# Helical minibinder variants against a TerB family tellurite resistance protein

Target, a TerB family protein from Bacteroidota: MRDRKEILKDIILINGDLSLLEKELSPYSWDVEESLIVLKGIDFVTLFKKSIEDKVTFESLVKWANLIECRDDIDFETDVLQEYIFEIANPEINGELTRERVNEIILDLEMKIERTE

Starting binder, 93 residues: GIARIKRRIRKTRAKIAYFQEIIVIVKNLIVKLKNEIAEVKRNNGGSSDGKKEIARLKRIIAFLKRKAAIAQNVVARLKAKLARMIRKLKRAQ

In silico complex, binder last:
Amino acid sequence: MRDRKEILKDIILINGDLSLLEKELSPYSWDVEESLIVLKGIDFVTLFKKSIEDKVTFESLVKWANLIECRDDIDFETDVLQEYIFEIANPEINGELTRERVNEIILDLEMKIERTE
Amino acid sequence: GIARIKRRIRKTRAKIAYFQEIIVIVKNLIVKLKNEIAEVKRNNGGSSDGKKEIARLKRIIAFLKRKAAIAQNVVARLKAKLARMIRKLKRAQ
Repeated sequence: MRDRKEILKDIILINGDLSLLEKELSPYSWDVEESLIVLKGIDFVTLFKKSIEDKVTFESLVKWANLIECRDDIDFETDVLQEYIFEIANPEINGELTRERVNEIILDLEMKIERTE
Repeated sequence: GIARIKRRIRKTRAKIAYFQEIIVIVKNLIVKLKNEIAEVKRNNGGSSDGKKEIARLKRIIAFLKRKAAIAQNVVARLKAKLARMIRKLKRAQ
């Protein structure tokens, strides 16, 4: 049984099958006193660059966003990341992702990372 | 400490508000899509194109209903967590 934080790190970057990773979390209580990991802007950029490189499908990004949104053990570094999660998780409301939109998000987040560093 | 518990309570309340807003948005969209189905039934309900559009809208409504149910479950779990944290705060004071 893998350490919970290691499983969460794999989920954040889609380093494996999301359904299997989610099942690996089943021994652990859903709620936590404090979040165990923070989804950072750089994690978002890393994952979204994988999708531009065709290593991760847009379907996987939608599944990922729905999973992340509902986790008590994952927090967000900034409110803008949570807003992007809502956008991606809800294509029925916001439209399907495009390569153009993914690139816009990457550029926006890279710009914000540079301004805080 | 008491300050740490208070911060966790505030964060948990913010999470509840986030999901409650999602539920409102999703429920309003479901109503809107049900109205669209009624409009299609009045104008094109017997045609092949109308039947395809109704089926598409029904699939979207099904996904939205599942989204709302998941969000409602998360809110319920967070409210239970909040109640435990409030009790812990009271015992610490």

The site on the target was largely acidic. It comprised a loop from Trp30 to Glu34, a central stretch from Asn66 to Asp75, and a mostly helical flank bearing Gln82, Phe86, Glu92 and Ile93. Helices 1 and 2 of the binder lay across this surface, presenting a mixture of basic and hydrophobic side chains. All structures and outcomes here were computed rather than measured, and real binding may differ.

Each mutant was built from and compared with the baseline, meaning the best design up to that point.

## The Trp30–Glu34 loop and the Phe86 flank

Arg8→Met with Ile22→Met presumably left the binder on par with the baseline in binding the target. Both positions lay on helix 1. Met8 still rested against target Glu33 and Glu34 but could not form the arginine's salt bridges to them. Met22 kept the isoleucine's contact with target Phe86 and also reached target Glu69. Either the changes offset each other or neither mattered much, and the pair was not retained.

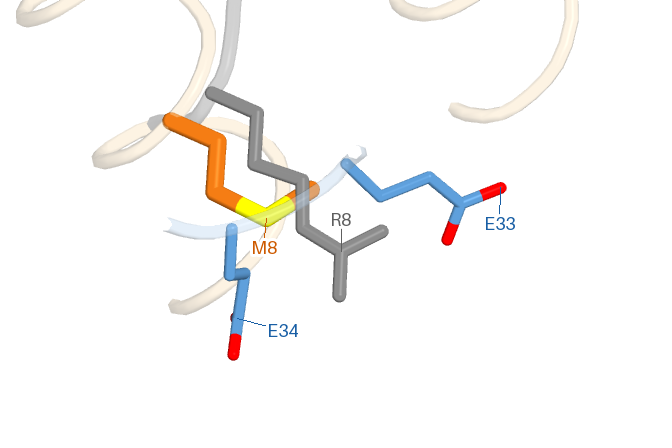
Arg8→Met is shown beside target Glu33 and Glu34, with the old side chain in gray, the new one in orange and target residues in blue. Only one of the repeated predictions is pictured each time, with dashes for its possible hydrogen bonds; the text counts only contacts that most of the models share.

The mutant carrying Tyr18→His and Arg77→Ala was predicted to bind more weakly than the baseline. On helix 1, histidine preserved the tyrosine's hydrogen bond to target Glu69, but its smaller ring lay against target Phe86 instead of Glu69 and Gln82. On helix 2, alanine still touched target Trp30, as the arginine had. Smaller side chains may have buried less surface, although the cost could not be assigned to either mutation.

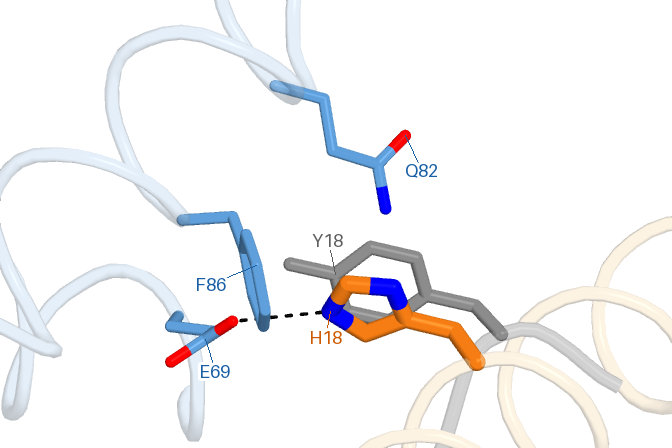
Tyr18→His is shown with target Glu69, Gln82 and Phe86.

With Arg77→Met and Lys81→His, the target was expected to be held far more weakly. In the baseline, Arg77 leaned on target Trp30, while Lys81, a turn further along helix 2, hydrogen-bonded to the backbone of target Val32 and formed a salt bridge with target Asp72. The mutant could not be placed reliably on the target, so its contacts were unknown. Loss of positive charge opposite an acidic surface was a plausible cause.

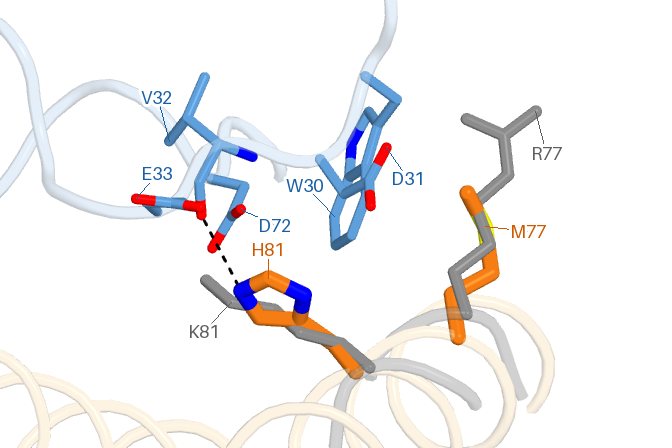
Lys81→His and Arg77→Met are shown with target Trp30, Asp31, Val32, Glu33 and Asp72.

Lys81→Val alone came out far behind the baseline in the predictions. Again no dependable binding arrangement emerged, and this time position 81 was solely responsible. Valine is short, uncharged and unable to donate a side-chain hydrogen bond, so it presumably could not replace the lysine's link between target Val32 and Asp72. The starting design remained the baseline.

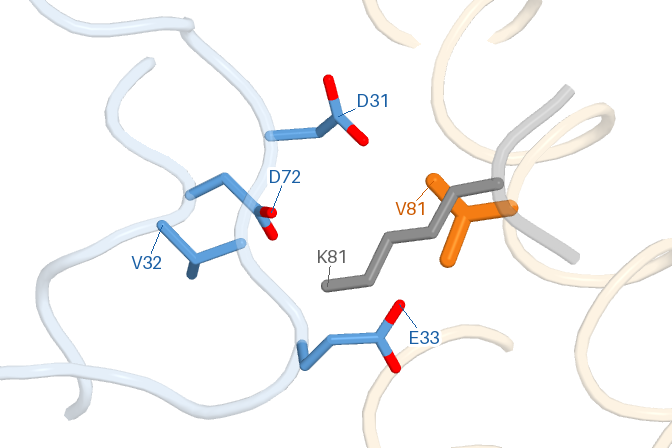
Lys81→Val is shown with target Asp31, Val32, Glu33 and Asp72.

## Around target Cys70, Asp72 and Asp31

Ile22→Lys together with Val74→Phe made the binder superior to the baseline in predicted binding. Lys22 stayed against target Phe86 and added a salt bridge to target Glu83, a pairing suited to its hydrocarbon stem and charged tip. On helix 2, Phe74 kept the valine's contacts with target Trp30 and Cys70, and its larger ring extended to target Arg71 and Asp72. Binder Tyr18 meanwhile left target Glu69 and hydrogen-bonded to the backbone of target Gln82. Either mutation could have supplied the gain, and both were carried forward as the new baseline.

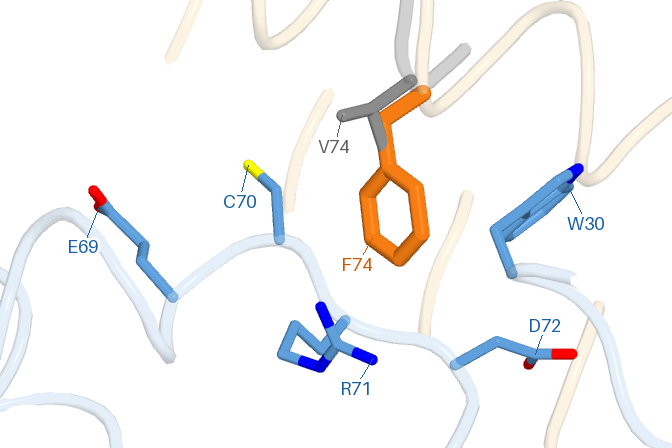
Val74→Phe is shown with target Trp30, Glu69, Cys70, Arg71 and Asp72.

The Lys81→Gln mutant was expected to show weaker binding than this baseline. Glutamine maintained the hydrogen bond to the backbone of target Val32 but gave up both the packing and the salt bridge with target Asp72. Salt bridges from binder Arg8 to target Glu33 and from binder Lys15 to target Asp72 also disappeared. A neutral hydrogen-bond donor apparently did only part of the lysine's work.

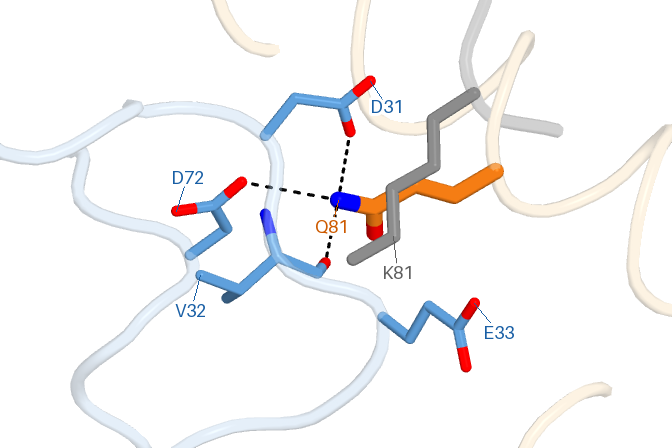
Lys81→Gln is shown with target Asp31, Val32, Glu33 and Asp72.

With Lys81→Trp in place, the modelled hold on the target was far weaker. The indole settled against target Glu33, and the lysine's bonds to target Val32 and Asp72 were lost. Binder Phe74 also parted from target Asp72, and binder Arg8 lost its salt bridge to target Glu33. The milder penalty for glutamine suggested that the backbone hydrogen bond and the charge each contributed, and that aromatic bulk replaced neither.

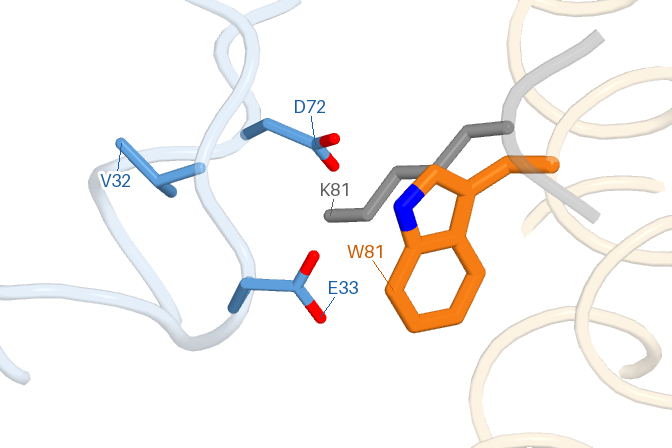
Lys81→Trp is shown with target Val32, Glu33 and Asp72.

Arg84→Lys was computed to finish level with the baseline. The arginine, late in helix 2, had formed a salt bridge with target Asp31, whereas the shorter lysine found no lasting partner. The bridge between binder Arg8 and target Glu33 was lost as well. These peripheral ion pairs seemed to add little, perhaps because water competed for them. Arg84 was kept.

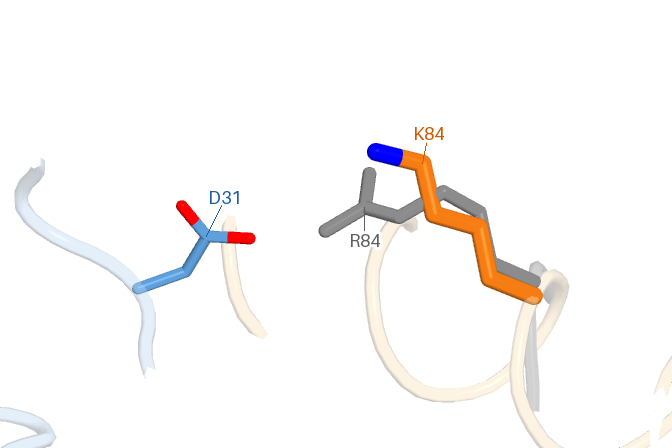
Arg84→Lys is shown with target Asp31.

## The surface between target Glu69 and Ile93

Ala71→Tyr made the binder far superior to the baseline in predicted affinity. The alanine, in the middle of helix 2, had only grazed target Cys70. Tyrosine packed against target Glu69, Cys70 and Phe86 and hydrogen-bonded to target Glu69 and Asn90. Its ring probably filled space that the methyl group had left empty, while its hydroxyl suited the polar groups nearby. Contacts from binder Ile60 to target Glu92 and from binder Phe74 to target Asp72 were lost, but any cost was outweighed. Tyr71 joined Lys22 and Phe74 in the baseline.

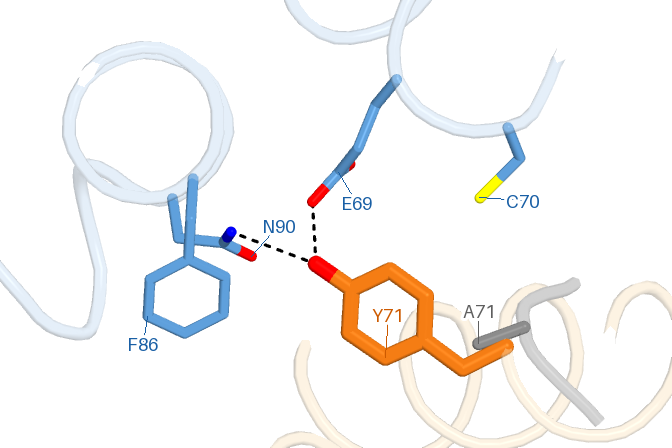
Ala71→Tyr is shown with target Glu69, Cys70, Phe86 and Asn90.

The mutant combining Leu64→Gly and Lys67→Ala was predicted to bind about as well as the new baseline. On helix 2, Leu64 had rested on target Ile93. Lys67 had formed a salt bridge with target Glu69 and hydrogen bonds with target Asn66, Asn90 and the Ala89 backbone. Afterwards, Gly64 merely brushed target Ile93, and Ala67 scarcely reached target Asn90. The contacts did not explain why so much could be removed without penalty, and the mutations were not adopted.

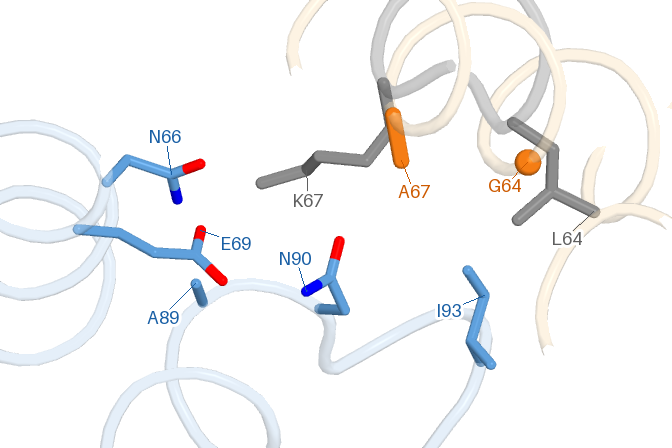
Lys67→Ala and Leu64→Gly are shown with target Asn66, Glu69, Ala89, Asn90 and Ile93.

## The acidic edge opposite helix 1

With Arg8→Ile, the target was expected to be held about as tightly as before. Isoleucine preserved the packing on target Glu33 and Glu34 but lacked the arginine's hydrogen bond to the Glu33 backbone. Binder Arg4 gained a salt bridge to that glutamate, and binder Lys81 gained packing and a backbone hydrogen bond there while ceasing to pack on target Asp72. These adjustments may have compensated for the missing arginine. The baseline was unchanged.

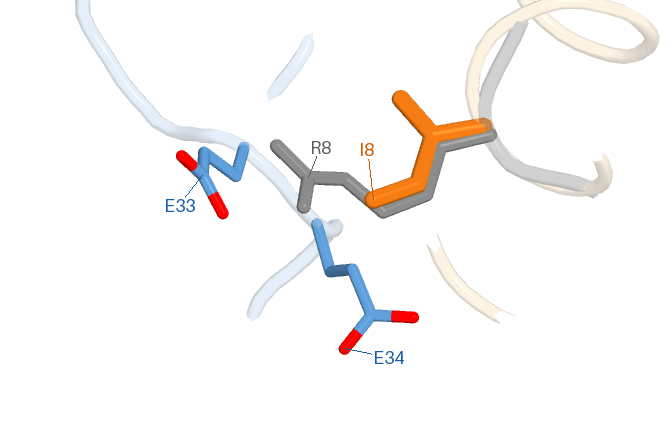
Arg8→Ile is shown with target Glu33 and Glu34.

Lys15→Arg came out level with the baseline in the predictions. The lysine's salt bridge to target Asp75 gave way to hydrogen bonds with the backbone of target Arg71 and Ile74, as befits a guanidinium group that can donate in several directions. One polar arrangement appeared to be worth about as much as the other, and Lys15 stayed.

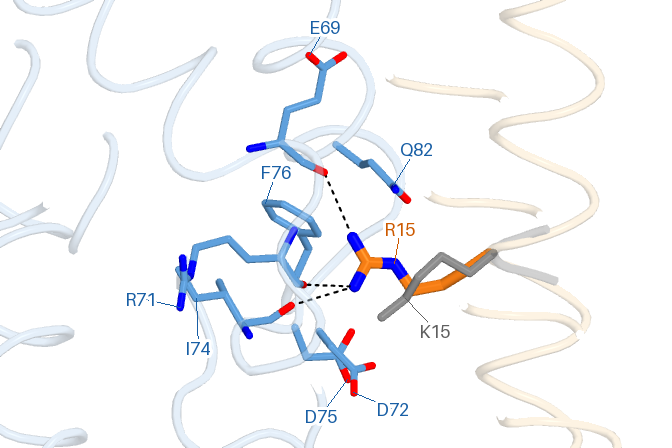
Lys15→Arg is shown with nearby target residues including Arg71, Asp72, Ile74 and Asp75.

## The central patch and its borders

Leu64→Met with Phe74→Met presumably made the binder inferior to the baseline in binding the target. Met64 lay against target Ile93, as leucine had. Met74 kept the contact with target Cys70 but exchanged target Arg71 for Trp30. Elsewhere, binder Phe19 lost its packing on target Glu69, binder Lys67 lost its hydrogen bond to target Ala89, and binder Glu21 came near the similarly charged target Glu83. A flexible chain at position 74 may have seated the helices less well than a rigid ring, but neither mutation was examined alone.

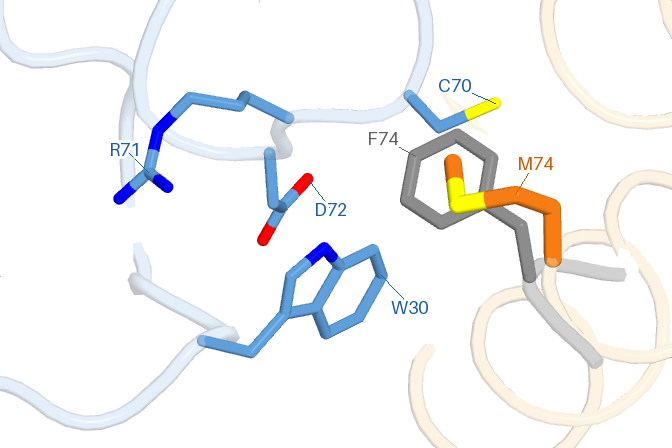
Phe74→Met is shown with target Trp30, Cys70, Arg71 and Asp72.

The mutant bearing Arg8→Tyr and Tyr71→Val was predicted to show far weaker binding than the baseline. Tyr8 touched target Glu34 but no longer engaged target Glu33. Val71 made only a glancing contact with target Cys70, losing the tyrosine's hydrogen bonds to target Glu69 and Asn90 and its packing on target Glu69 and Phe86. Position 71 was the likelier source of the penalty, since valine recreated the sparse contact of the original alanine and position 8 had tolerated other side chains. A contribution from Tyr8 could not be excluded.

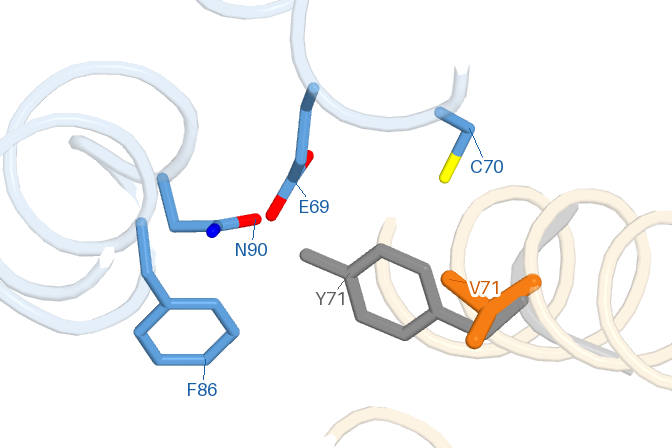
Tyr71→Val is shown with target Glu69, Cys70, Phe86 and Asn90.

With Lys22→Asp and Lys81→Tyr, the expected hold on the target was far weaker. No reliable complex was obtained, so only the former contacts could be interpreted. Aspartate placed a negative charge where Lys22 had paired with target Glu83 and lain against target Phe86. Tyrosine removed the ammonium group that had joined target Val32 and Asp72. Both changes could have been harmful, although the single mutations at position 81 suggested that losing that lysine might have been enough.

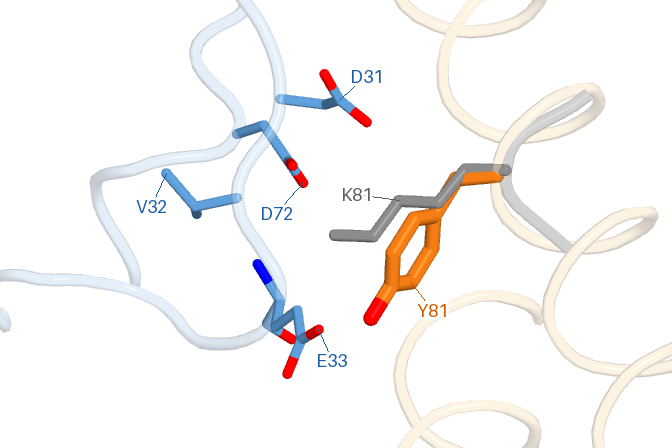
Lys81→Tyr is shown with target Asp31, Val32, Glu33 and Asp72, with the mutant superimposed on the baseline's pose.

Lys67→Asp was computed to fall behind the baseline. Aspartate lost the lysine's interactions with target Asn66, Glu69, Ala89 and Asn90 and sat close to the carboxylate of target Glu92. Binder Leu64 gained a contact with that glutamate, which did not make up the difference. Because alanine had been tolerated at position 67 alongside Gly64, charge repulsion was a more likely explanation than the missing bonds.

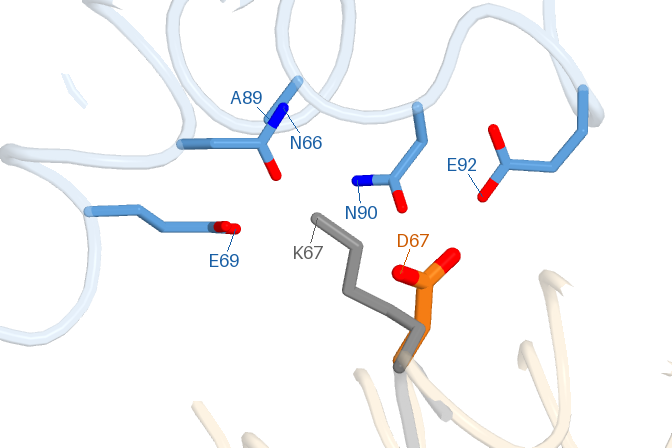
Lys67→Asp is shown with target Asn66, Glu69, Ala89, Asn90 and Glu92.

Arg77→Tyr left the binder on par with the baseline in predicted binding. Whereas arginine had leaned on target Trp30, tyrosine lay against target Asp31 and Asp72 and hydrogen-bonded to the latter. Binder Leu78 also lost touch with target Trp30, while binder Phe74 regained target Asp72. The new contacts seemed to balance those given up at the tryptophan, and the mutation was not carried forward.

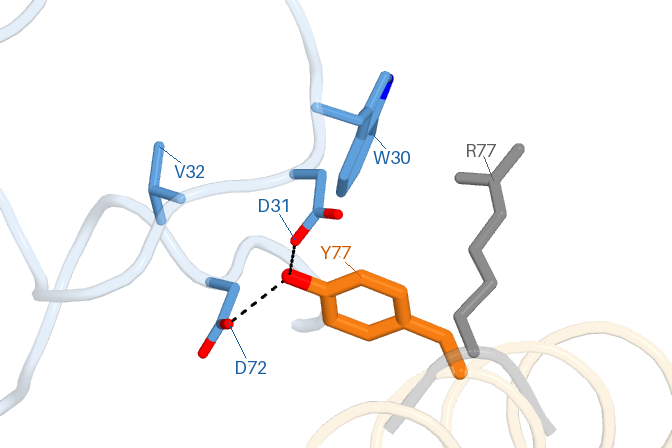
Arg77→Tyr is shown with target Trp30, Asp31, Val32 and Asp72.

## The interface as a whole

The best design overall carried Ile22→Lys, Ala71→Tyr and Val74→Phe. It was predicted to bind far better than the starting design, and its interface was modelled with confidence.

Final binder sequence: GIARIKRRIRKTRAKIAYFQEKIVIVKNLIVKLKNEIAEVKRNNGGSSDGKKEIARLKRIIAFLKRKAAIYQNFVARLKAKLARMIRKLKRAQ

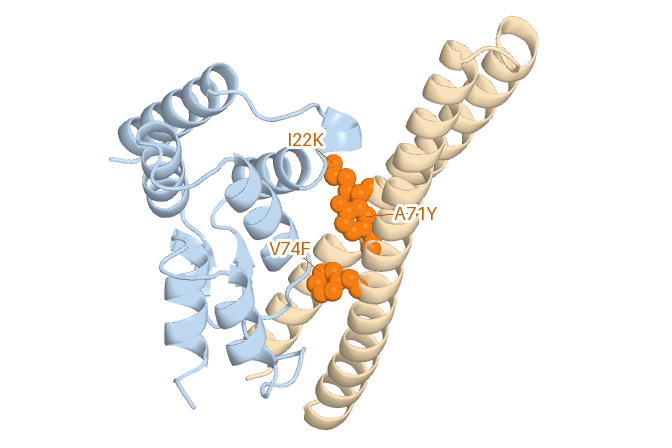
The final complex is shown with the target in pale blue, the binder in pale orange and the side chains introduced by Ile22→Lys, Ala71→Tyr and Val74→Phe as orange spheres.

The predictions favored a binder anchored by positions 71 and 81 of helix 2. Position 71 called for tyrosine, with its ring against target Glu69, Cys70 and Phe86 and its hydroxyl bonded to target Glu69 and Asn90. Position 81 called for lysine, whose long, charged side chain linked the target's Val32 backbone to Asp72. Phenylalanine at position 74, over target Cys70 and Arg71, and lysine at position 22, beside target Glu83 and Phe86, were favored as a pair, although their separate contributions remained unresolved.

Binder positions 8, 15, 64, 67, 77 and 84 each accepted at least one substitution with little predicted change, so a well-connected residue was not necessarily an essential one. The predictions argued against every replacement tried for Lys81, a small side chain at position 71 and an acidic one at position 67. On the weaker evidence of paired mutations, they also disfavored aspartate at position 22, methionines at positions 64 and 74 together, and histidine at position 18 combined with alanine at position 77.